Engineer: The target is a T2SS substrate NttA domain-containing protein from Gammaproteobacteria.

Target sequence: MVKYKNLVLTCLFLTLLTISAAPKGMPKDAWLKSFMPAEVAWHCNDPKSPIKNDFKGSLAECNSKVTQLFVSCTTSVKNVSIPDVLVSRQEAIKYGSIVGECIGAYYFGGDHLKMFNAAQQKT

Starting binder: MSPEEKYKNGGFLMVVNVSKFLFAQEMGPLDPDALRRIDEIVDSDDSLDEKLARVEALFDELYAEARRR

Predicted complex (target, then binder):
Amino acid sequence: MVKYKNLVLTCLFLTLLTISAAPKGMPKDAWLKSFMPAEVAWHCNDPKSPIKNDFKGSLAECNSKVTQLFVSCTTSVKNVSIPDVLVSRQEAIKYGSIVGECIGAYYFGGDHLKMFNAAQQKT
Amino acid sequence: MSPEEKYKNGGFLMVVNVSKFLFAQEMGPLDPDALRRIDEIVDSDDSLDEKLARVEALFDELYAEARRR
Repeated sequence: MVKYKNLVLTCLFLTLLTISAAPKGMPKDAWLKSFMPAEVAWHCNDPKSPIKNDFKGSLAECNSKVTQLFVSCTTSVKNVSIPDVLVSRQEAIKYGSIVGECIGAYYFGGDHLKMFNAAQQKT
Repeated sequence: MSPEEKYKNGGFLMVVNVSKFLFAQEMGPLDPDALRRIDEIVDSDDSLDEKLARVEALFDELYAEARRR
């Protein structure tokens, strides 16, 4: 099956009727819009979250802080490079995990951040 | 908890939460027994690497079971 050679990798849901067997994917912007509120809530409300158990402000202040970190980790941090389209659940899980690590690493700073950055360079 | 373990715990929680969300969207709601088994892994004294491996194996099993329906 060689149909991938003849395809333009764009808006796959809009062209699915014409290419029928193309890989499905989630555009990065759709993934970020869907998961940002949930990921922030998981960091600020999950009883096992290191940030929830460390943060000394209100829930609203935690949400604001973690939202800032989420935005930084998904747009500016050079060791976190999310593909423009996530083509599998393994990719969504992988990058969700990397963003979660990035948020934790920047929240705690110091050795946490050094170790996160070093781990990303090895791959 | 070491610095490495602390930030990696945030990543592990995201593996669990994203996996649960995607399974529910693709295959339907996780039943109470599946949720209990996930919580047992999360709450265990295992290392994060062991927990990640166990979560991955559990979801592989859950997907295989769901596909047989």

Analyst: Every structure and change in binding here is a model's prediction for that variant, not a measurement.

Engineer: The first round is p.Glu26Asp, in the binder's first helix. What happens?

Analyst: It is predicted to bind worse, so the starting design remains the parent. Glu26 forms a salt bridge with target Arg89, while the variant cannot be placed reliably. Aspartate keeps the charge but is one carbon shorter, so reach may matter here.

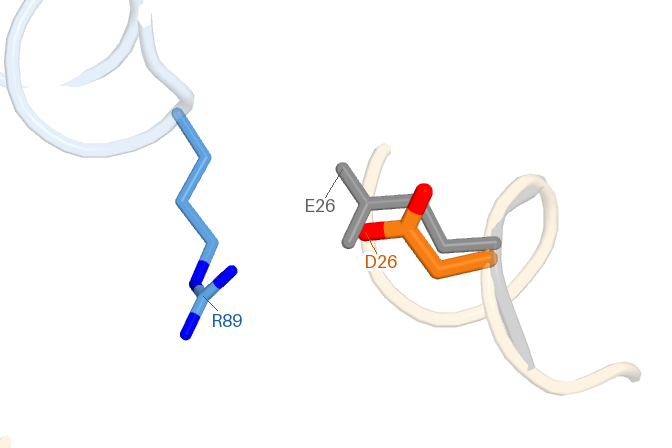
Binder p.Glu26Asp on the parent's pose beside target Arg89, with the old side chain gray, the new one orange and the target residue blue. These views use one predicted model apiece and draw its polar contacts as dashes; the text counts only contacts that most of the models share.

Engineer: What about p.Lys6Arg, near the start of that helix?

Analyst: It is expected to be a far weaker binder and is dropped. Lys6 rests against target Pro50, Phe108 and His112. Arginine's broad, flat tip may fit poorly there despite the matching charge, but there is no trustworthy pose to check that against.

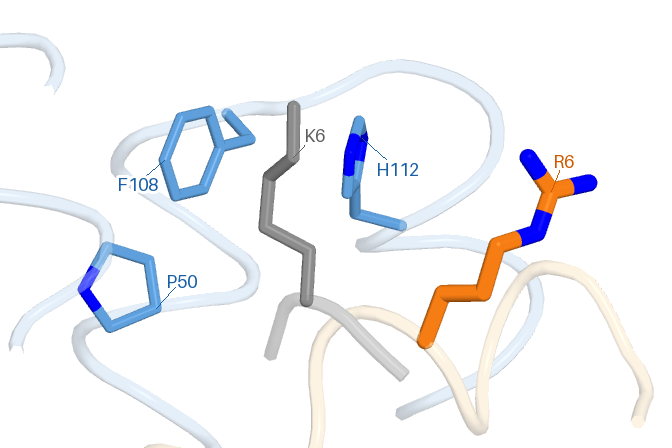
Binder p.Lys6Arg on the parent's pose, with target Pro50, Phe108 and His112.

Engineer: How do p.Leu13Arg and p.Met14Gln in helix 1 fare with p.Arg67Asp in helix 3?

Analyst: They underperform in silico, and the parent stands. Leu13 lay against target Ser49, and Met14 against target Glu39, Trp42, His43 and Gly100. The binder now sits differently: Arg13 grazes target Ala38, Gln14 hydrogen-bonds to target Trp31 and the Ala92 backbone, and Asp67 has no stable partner. Making two hydrophobic residues polar may undo the original fit, though no mutation is isolated.

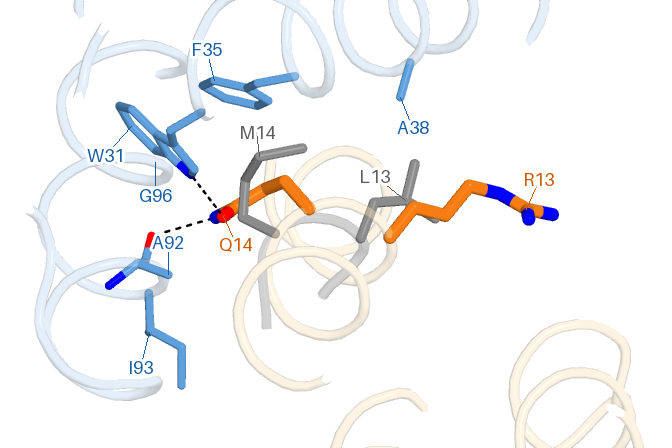
Binder p.Met14Gln and p.Leu13Arg, with the parent overlaid on the new pose near target Trp31, Phe35, Ala38 and Ala92.

Engineer: And p.Pro3Asp, at the tip of helix 1?

Analyst: That is predicted to weaken binding, so proline stays. Pro3 touches target Asp111 and His112. Aspartate keeps the histidine contact but brings its negative charge close to Asp111, which suggests repulsion.

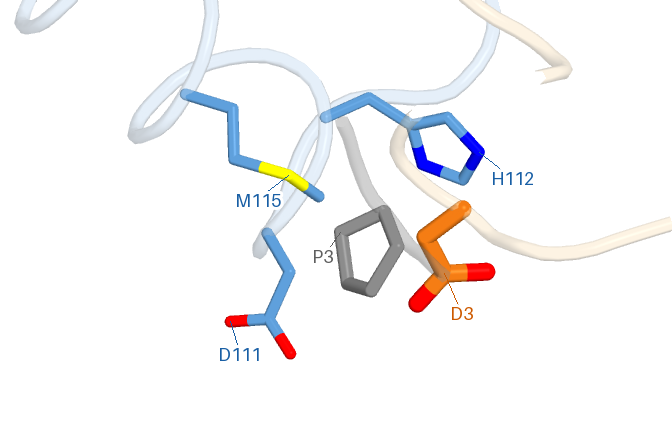
Binder p.Pro3Asp with target Asp111, His112 and Met115.

Engineer: What does p.Tyr63Asn do in helix 3?

Analyst: It is predicted to bind far worse and is discarded. Tyr63 lies against target Arg89, and the variant has no dependable pose. An aromatic ring offers arginine a broad surface that a small amide probably cannot replace.

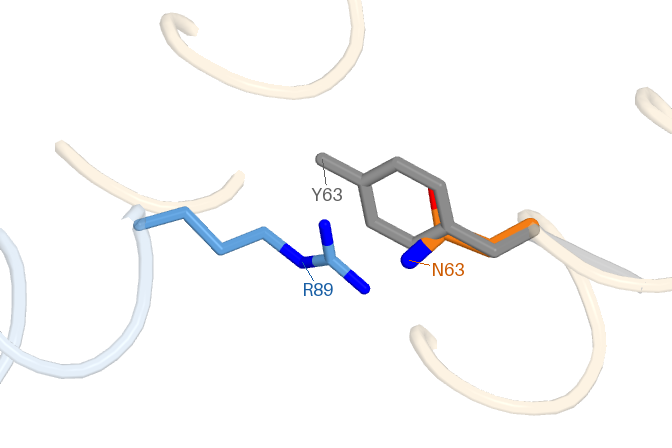
Binder p.Tyr63Asn on the parent's pose beside target Arg89.

Engineer: And p.Val42Ala in helix 2?

Analyst: Predicted binding is about the same, and the parent keeps valine. Val42 only brushes target Lys48, whereas alanine settles against it. Either small nonpolar side chain seems acceptable.

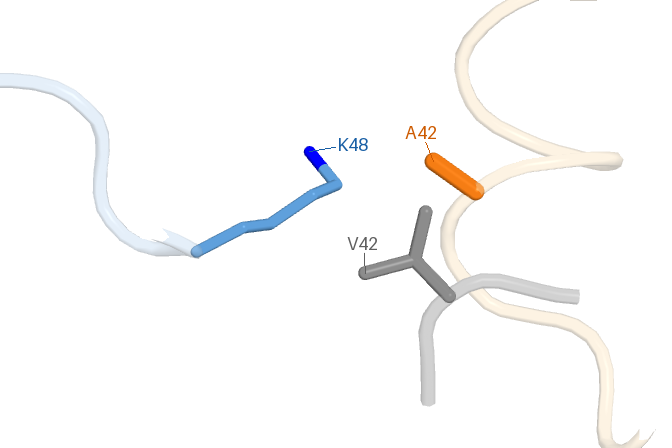
Binder p.Val42Ala beside target Lys48.

Engineer: Back in helix 3, what comes of p.Arg67Phe?

Analyst: It performs about as well as the parent in silico and is not kept. Arg67 holds a positive charge near target Arg89. Phenylalanine removes that charge but finds no lasting contact, while binder Met14 trades target His43 for Phe35. Relieving the repulsion this way is apparently not enough.

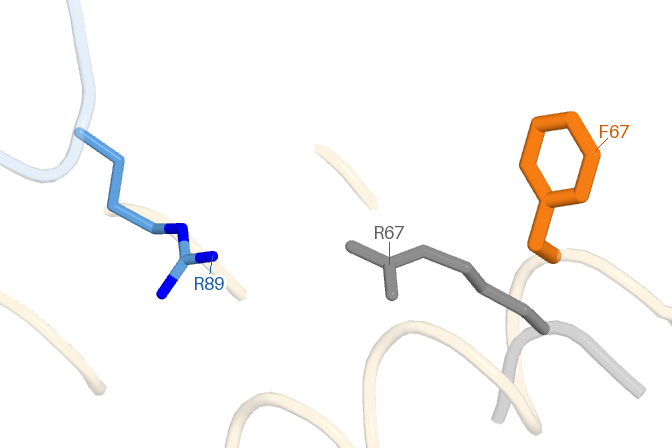
Binder p.Arg67Phe with target Arg89.

Engineer: What about p.Gly11Ala, within helix 1?

Analyst: It underperforms badly in silico, so glycine stays. Gly11 skims target Ser97, Gly100 and Glu101. The helices may approach too closely to admit even a methyl group, though the variant's placement is too uncertain to show a clash.

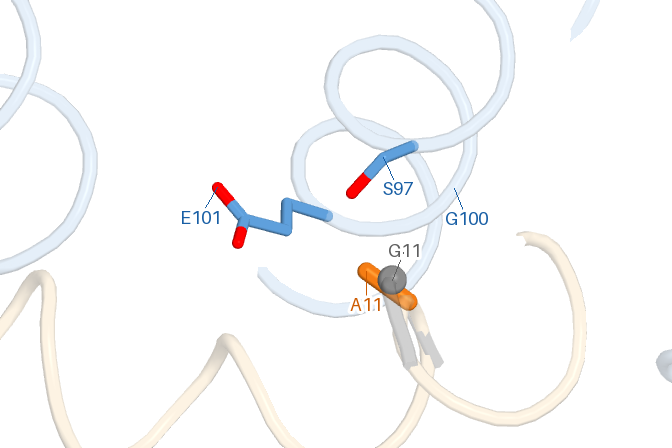
Binder p.Gly11Ala on the parent's pose, with target Ser97, Gly100 and Glu101.

Engineer: How does p.Arg67Glu in helix 3 compare?

Analyst: It is predicted to bind better and becomes the parent. Glu67 makes no consistent contact, but a negative charge replaces the positive one that sat near target Arg89. Since neutral phenylalanine made little difference, longer-range attraction is plausible; the earlier aspartate came with other mutations and another pose, so it is no clean comparison. Elsewhere, binder Asn17 and Gln25 gain hydrogen bonds to target Glu39 and Ser34 respectively, while binder Pro3 and Lys6 lose contacts around target His112.

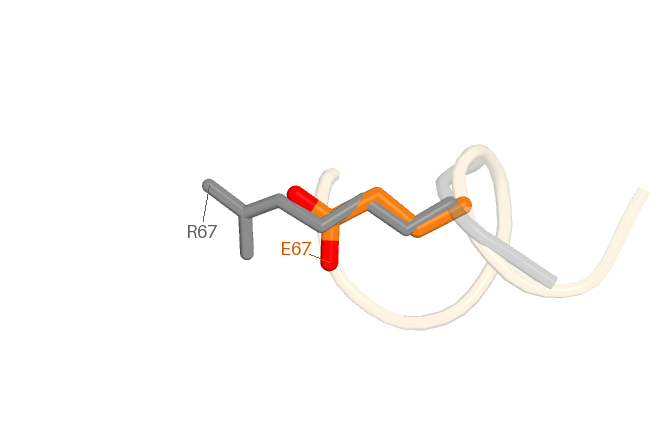
Binder p.Arg67Glu, with the earlier binder overlaid on the new pose.

Engineer: This round combines p.Val18Ile and p.Phe21Ile in helix 1 with p.Tyr63Ile in helix 3. The result?

Analyst: The variant is expected to be a weaker binder and is set aside. The pose shifts, though Ile18 keeps valine's contacts with target Phe35, Ile93 and Gly96. Phe21 covered target Ser34, Phe35 and Ala38, but Ile21 reaches only Phe35. Ile63 still touches target Arg89, without the hydrogen bond tyrosine makes in this parent. Losing the two rings is a plausible cost, but the effects cannot be separated.

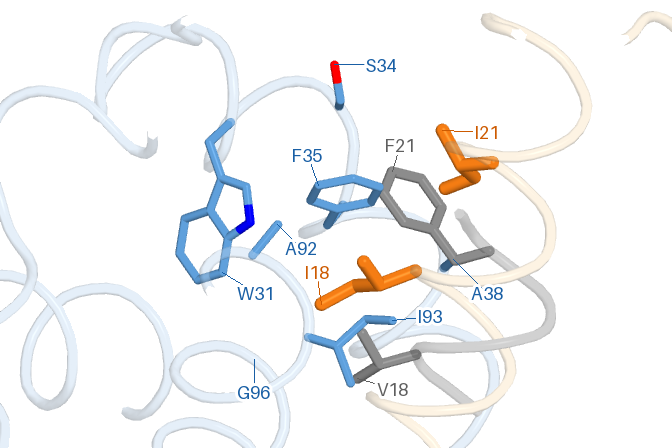
Binder p.Val18Ile and p.Phe21Ile with target Ser34, Phe35, Ala38, Ile93 and Gly96.

Engineer: What of p.Tyr7Trp, p.Phe21Tyr and p.Glu26Arg, all in helix 1?

Analyst: Together they are predicted to weaken binding, and none is kept. Trp7 retains target Met115 and Phe116 and adds Glu101, while Tyr21 hydrogen-bonds to target Ser34. Arg26 loses the salt bridge to target Arg89, which pairs with binder Asp60 instead. The charge reversal is a reasonable suspect, given that position's sensitivity in the first round.

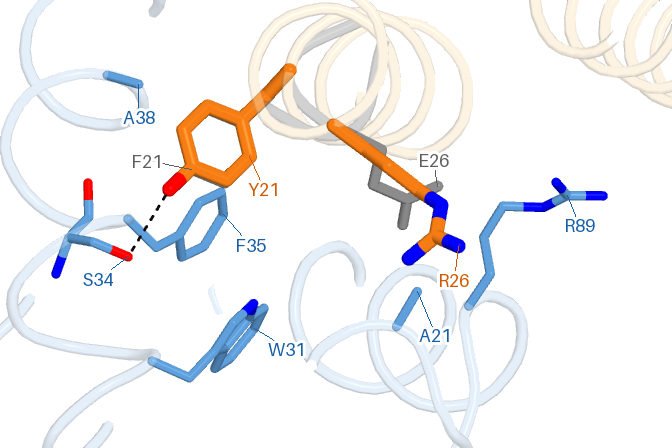
Binder p.Phe21Tyr and p.Glu26Arg with target Ser34, Phe35, Ala38 and Arg89.

Engineer: And p.Leu13Phe and p.Phe21Tyr, with p.Val42Ser in helix 2?

Analyst: Predicted binding hardly changes, so the parent stays. Leu13 touched target Trp42 and Lys48; in a shifted pose, Phe13 meets target Ala38, Glu39 and Trp42. Tyr21 exchanges target Ala38 for Met26, and Ser42 only grazes target Lys48, where valine packed. Binder Met14 loses contacts as Pro3 and Lys6 gain them, so the changes may cancel.

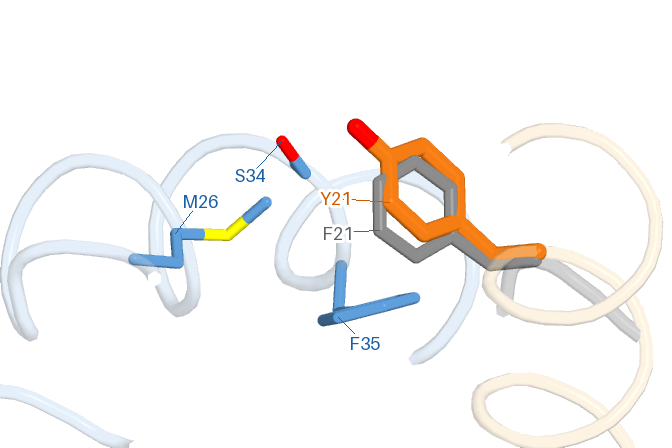
Binder p.Phe21Tyr, with the parent overlaid on the new pose near target Met26, Ser34 and Phe35.

Engineer: What does p.Gly11Ala do on the current parent?

Analyst: Again it is predicted to bind far worse and is dropped. Gly11 lightly touches target Glu101, and alanine leaves the pose unresolved. The same result in two backgrounds supports the idea that there is no room for a side chain.

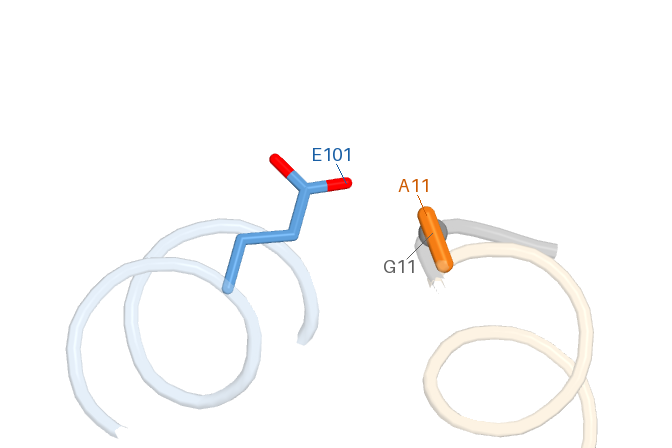
Binder p.Gly11Ala on the parent's pose beside target Glu101.

Engineer: How about p.Leu22Val, farther along helix 1?

Analyst: It outperforms the parent in silico and is carried forward. Leu22 touched target Ala92 and Ile93, whereas valine meets Arg89 and Ile93. Binder Phe21 now packs against target Trp31, and binder Gln25 hydrogen-bonds to it. Binder Met14 also swaps target His43 for Glu39. The shorter hydrophobic side chain may let its neighbours settle closer.

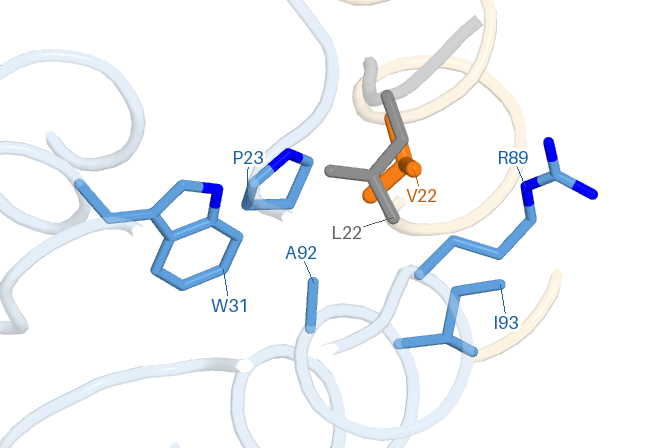
Binder p.Leu22Val with target Trp31, Arg89, Ala92 and Ile93.

Engineer: What happens with p.Gly10Phe in the same helix?

Analyst: It is expected to bind about equally well and is not adopted. Gly10 had no regular partner, while the ring reaches target His43, Pro50, Ile51, Ile103, Gly104 and Phe108. However, binder Leu13 loses target Lys48, and binder Met14 loses target Trp42 and Ser97. Those losses may offset the new packing.

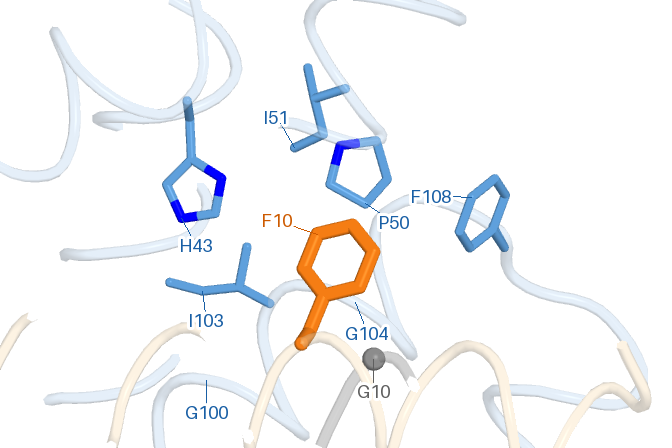
Binder p.Gly10Phe with target His43, Pro50, Ile51, Ile103, Gly104 and Phe108.

Engineer: And p.Leu13Asp, p.Phe21Leu and p.Glu26Asp together, along helix 1?

Analyst: They are predicted to weaken binding greatly and are discarded. Asp13 gives up leucine's packing against target Trp42 and Lys48. Leu21 holds target Phe35 and Ala38 but loses Trp31 and Ser34. Asp26 no longer bridges to target Arg89, which turns to binder Asp60. That fits aspartate being too short, although all three mutations may contribute.

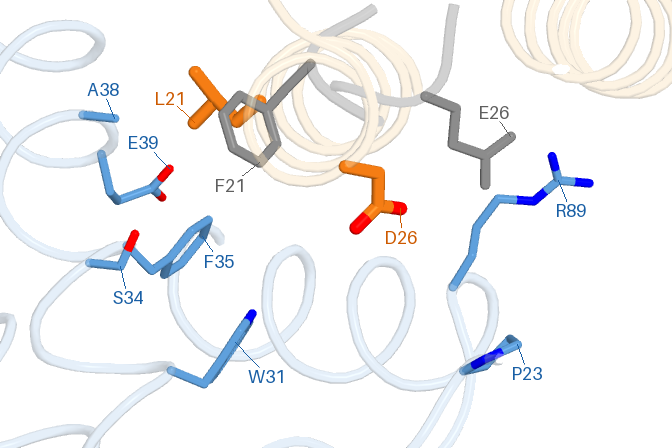
Binder p.Phe21Leu and p.Glu26Asp with target Trp31, Ser34, Phe35, Ala38 and Arg89.

Engineer: What does p.Phe21Tyr do alone?

Analyst: It roughly ties in silico, so phenylalanine stays. The ring still meets target Trp31, Phe35 and Ala38, and tyrosine adds hydrogen bonds to Ser34 and the nearby target backbone. Binder Gln25 loses its own bond to target Ser34, so this looks like a trade. It also suggests that tyrosine was not the liability when combined with Trp7 and Arg26 in the binder, though that parent differed.

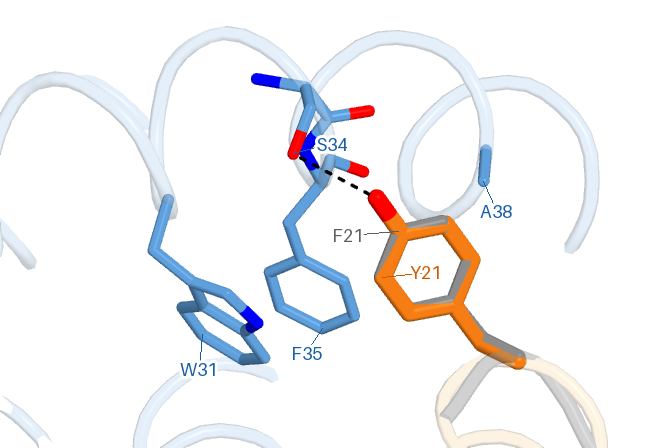
Binder p.Phe21Tyr with target Trp31, Ser34, Phe35 and Ala38.

Engineer: How do p.Lys8Glu and p.Gly10Phe in helix 1 fare with p.Asp39Glu in helix 2?

Analyst: This is expected to be a stronger binder, and it becomes the parent. Position 8 has no steady partner before or after. Phe10 adds packing against target His43, Pro50, Glu101, Gly104 and His112. Binder Glu39 forms a salt bridge with target Lys48, which the shorter aspartate scarcely reached. Since Phe10 alone changed little, the gain seems to need one or both glutamates, possibly together with the ring. The new bridge is the most visible explanation, but it is not isolated.

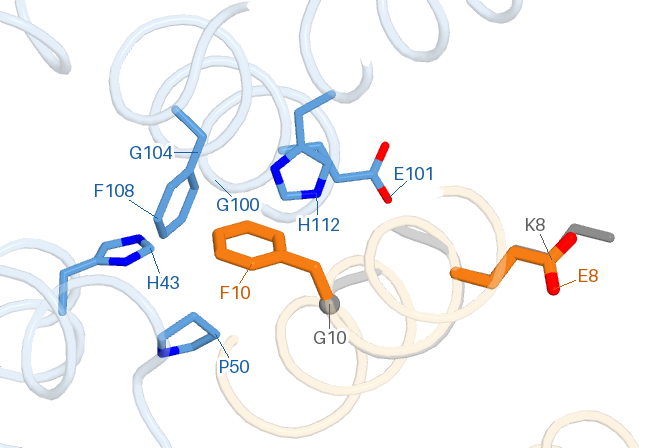
Binder p.Gly10Phe and p.Lys8Glu with target His43, Pro50, Glu101, Gly104 and His112.

Engineer: What about p.Tyr7Phe, p.Met14Arg and p.Asn17Arg in helix 1?

Analyst: They underperform by a wide margin in silico, leaving the parent in place. Phe7 keeps target Met115 but loses His112 and Phe116. Arg14 loses methionine's packing against target Trp42 and His43, and binder Phe10 also sheds contacts. Arg17 replaces a hydrogen bond to target Glu39 with a salt bridge, which apparently cannot make up for the lost packing. The cost cannot be assigned to one mutation.

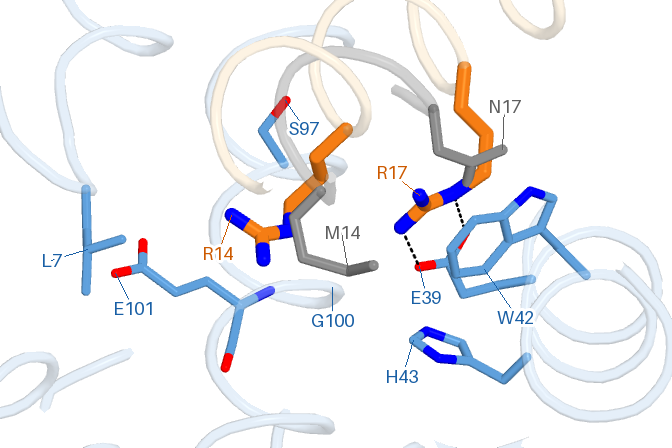
Binder p.Met14Arg and p.Asn17Arg with target Glu39, Trp42, His43, Ser97, Gly100 and Glu101.

Engineer: Which design comes out best overall?

Analyst: The one carrying p.Lys8Glu, p.Gly10Phe, p.Leu22Val, p.Asp39Glu and p.Arg67Glu. It is predicted to bind far better than the start, with a confidently modelled interface in which binder Glu67 now forms a salt bridge with target Arg89.

Final binder: MSPEEKYENFGFLMVVNVSKFVFAQEMGPLDPDALRRIEEIVDSDDSLDEKLARVEALFDELYAEAERR

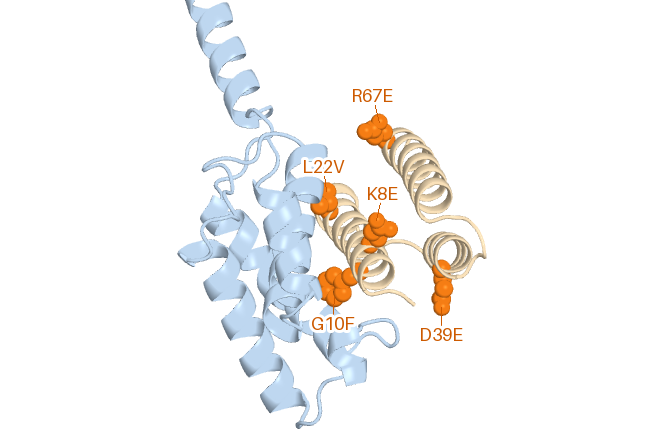
The whole final complex, with the target pale blue, the binder pale orange and side chains that differ from the start as orange spheres.

Engineer: So what does this target want from a binder?

Analyst: The predictions favor a closely fitted, mostly hydrophobic face on helix 1. At one end, binder Tyr7 lies against target His112, Met115 and Phe116, and position 10 accepts a ring, while position 11 favors glycine. In the middle, nonpolar Leu13 and Met14 meet target Trp42. Farther along, compact Val18 and Val22 meet target Ile93, and phenylalanine or tyrosine at 21 covers target Trp31 and Phe35. Binder Asn17 and Gln25 supply hydrogen bonds.

Around that face, they favor acidic side chains with enough reach: binder Glu26 and Glu67 toward target Arg89, supported by the binder's Tyr63 ring, and binder Glu39 and Asp43 toward target Lys48.

On the binder, they disfavor alanine at 11, arginine at 6, aspartate at 3 or 26, and asparagine at 63. Charged residues at 13, polar ones at 14 and nonaromatic ones at 21 also look unfavorable, though that evidence comes only from combined mutations.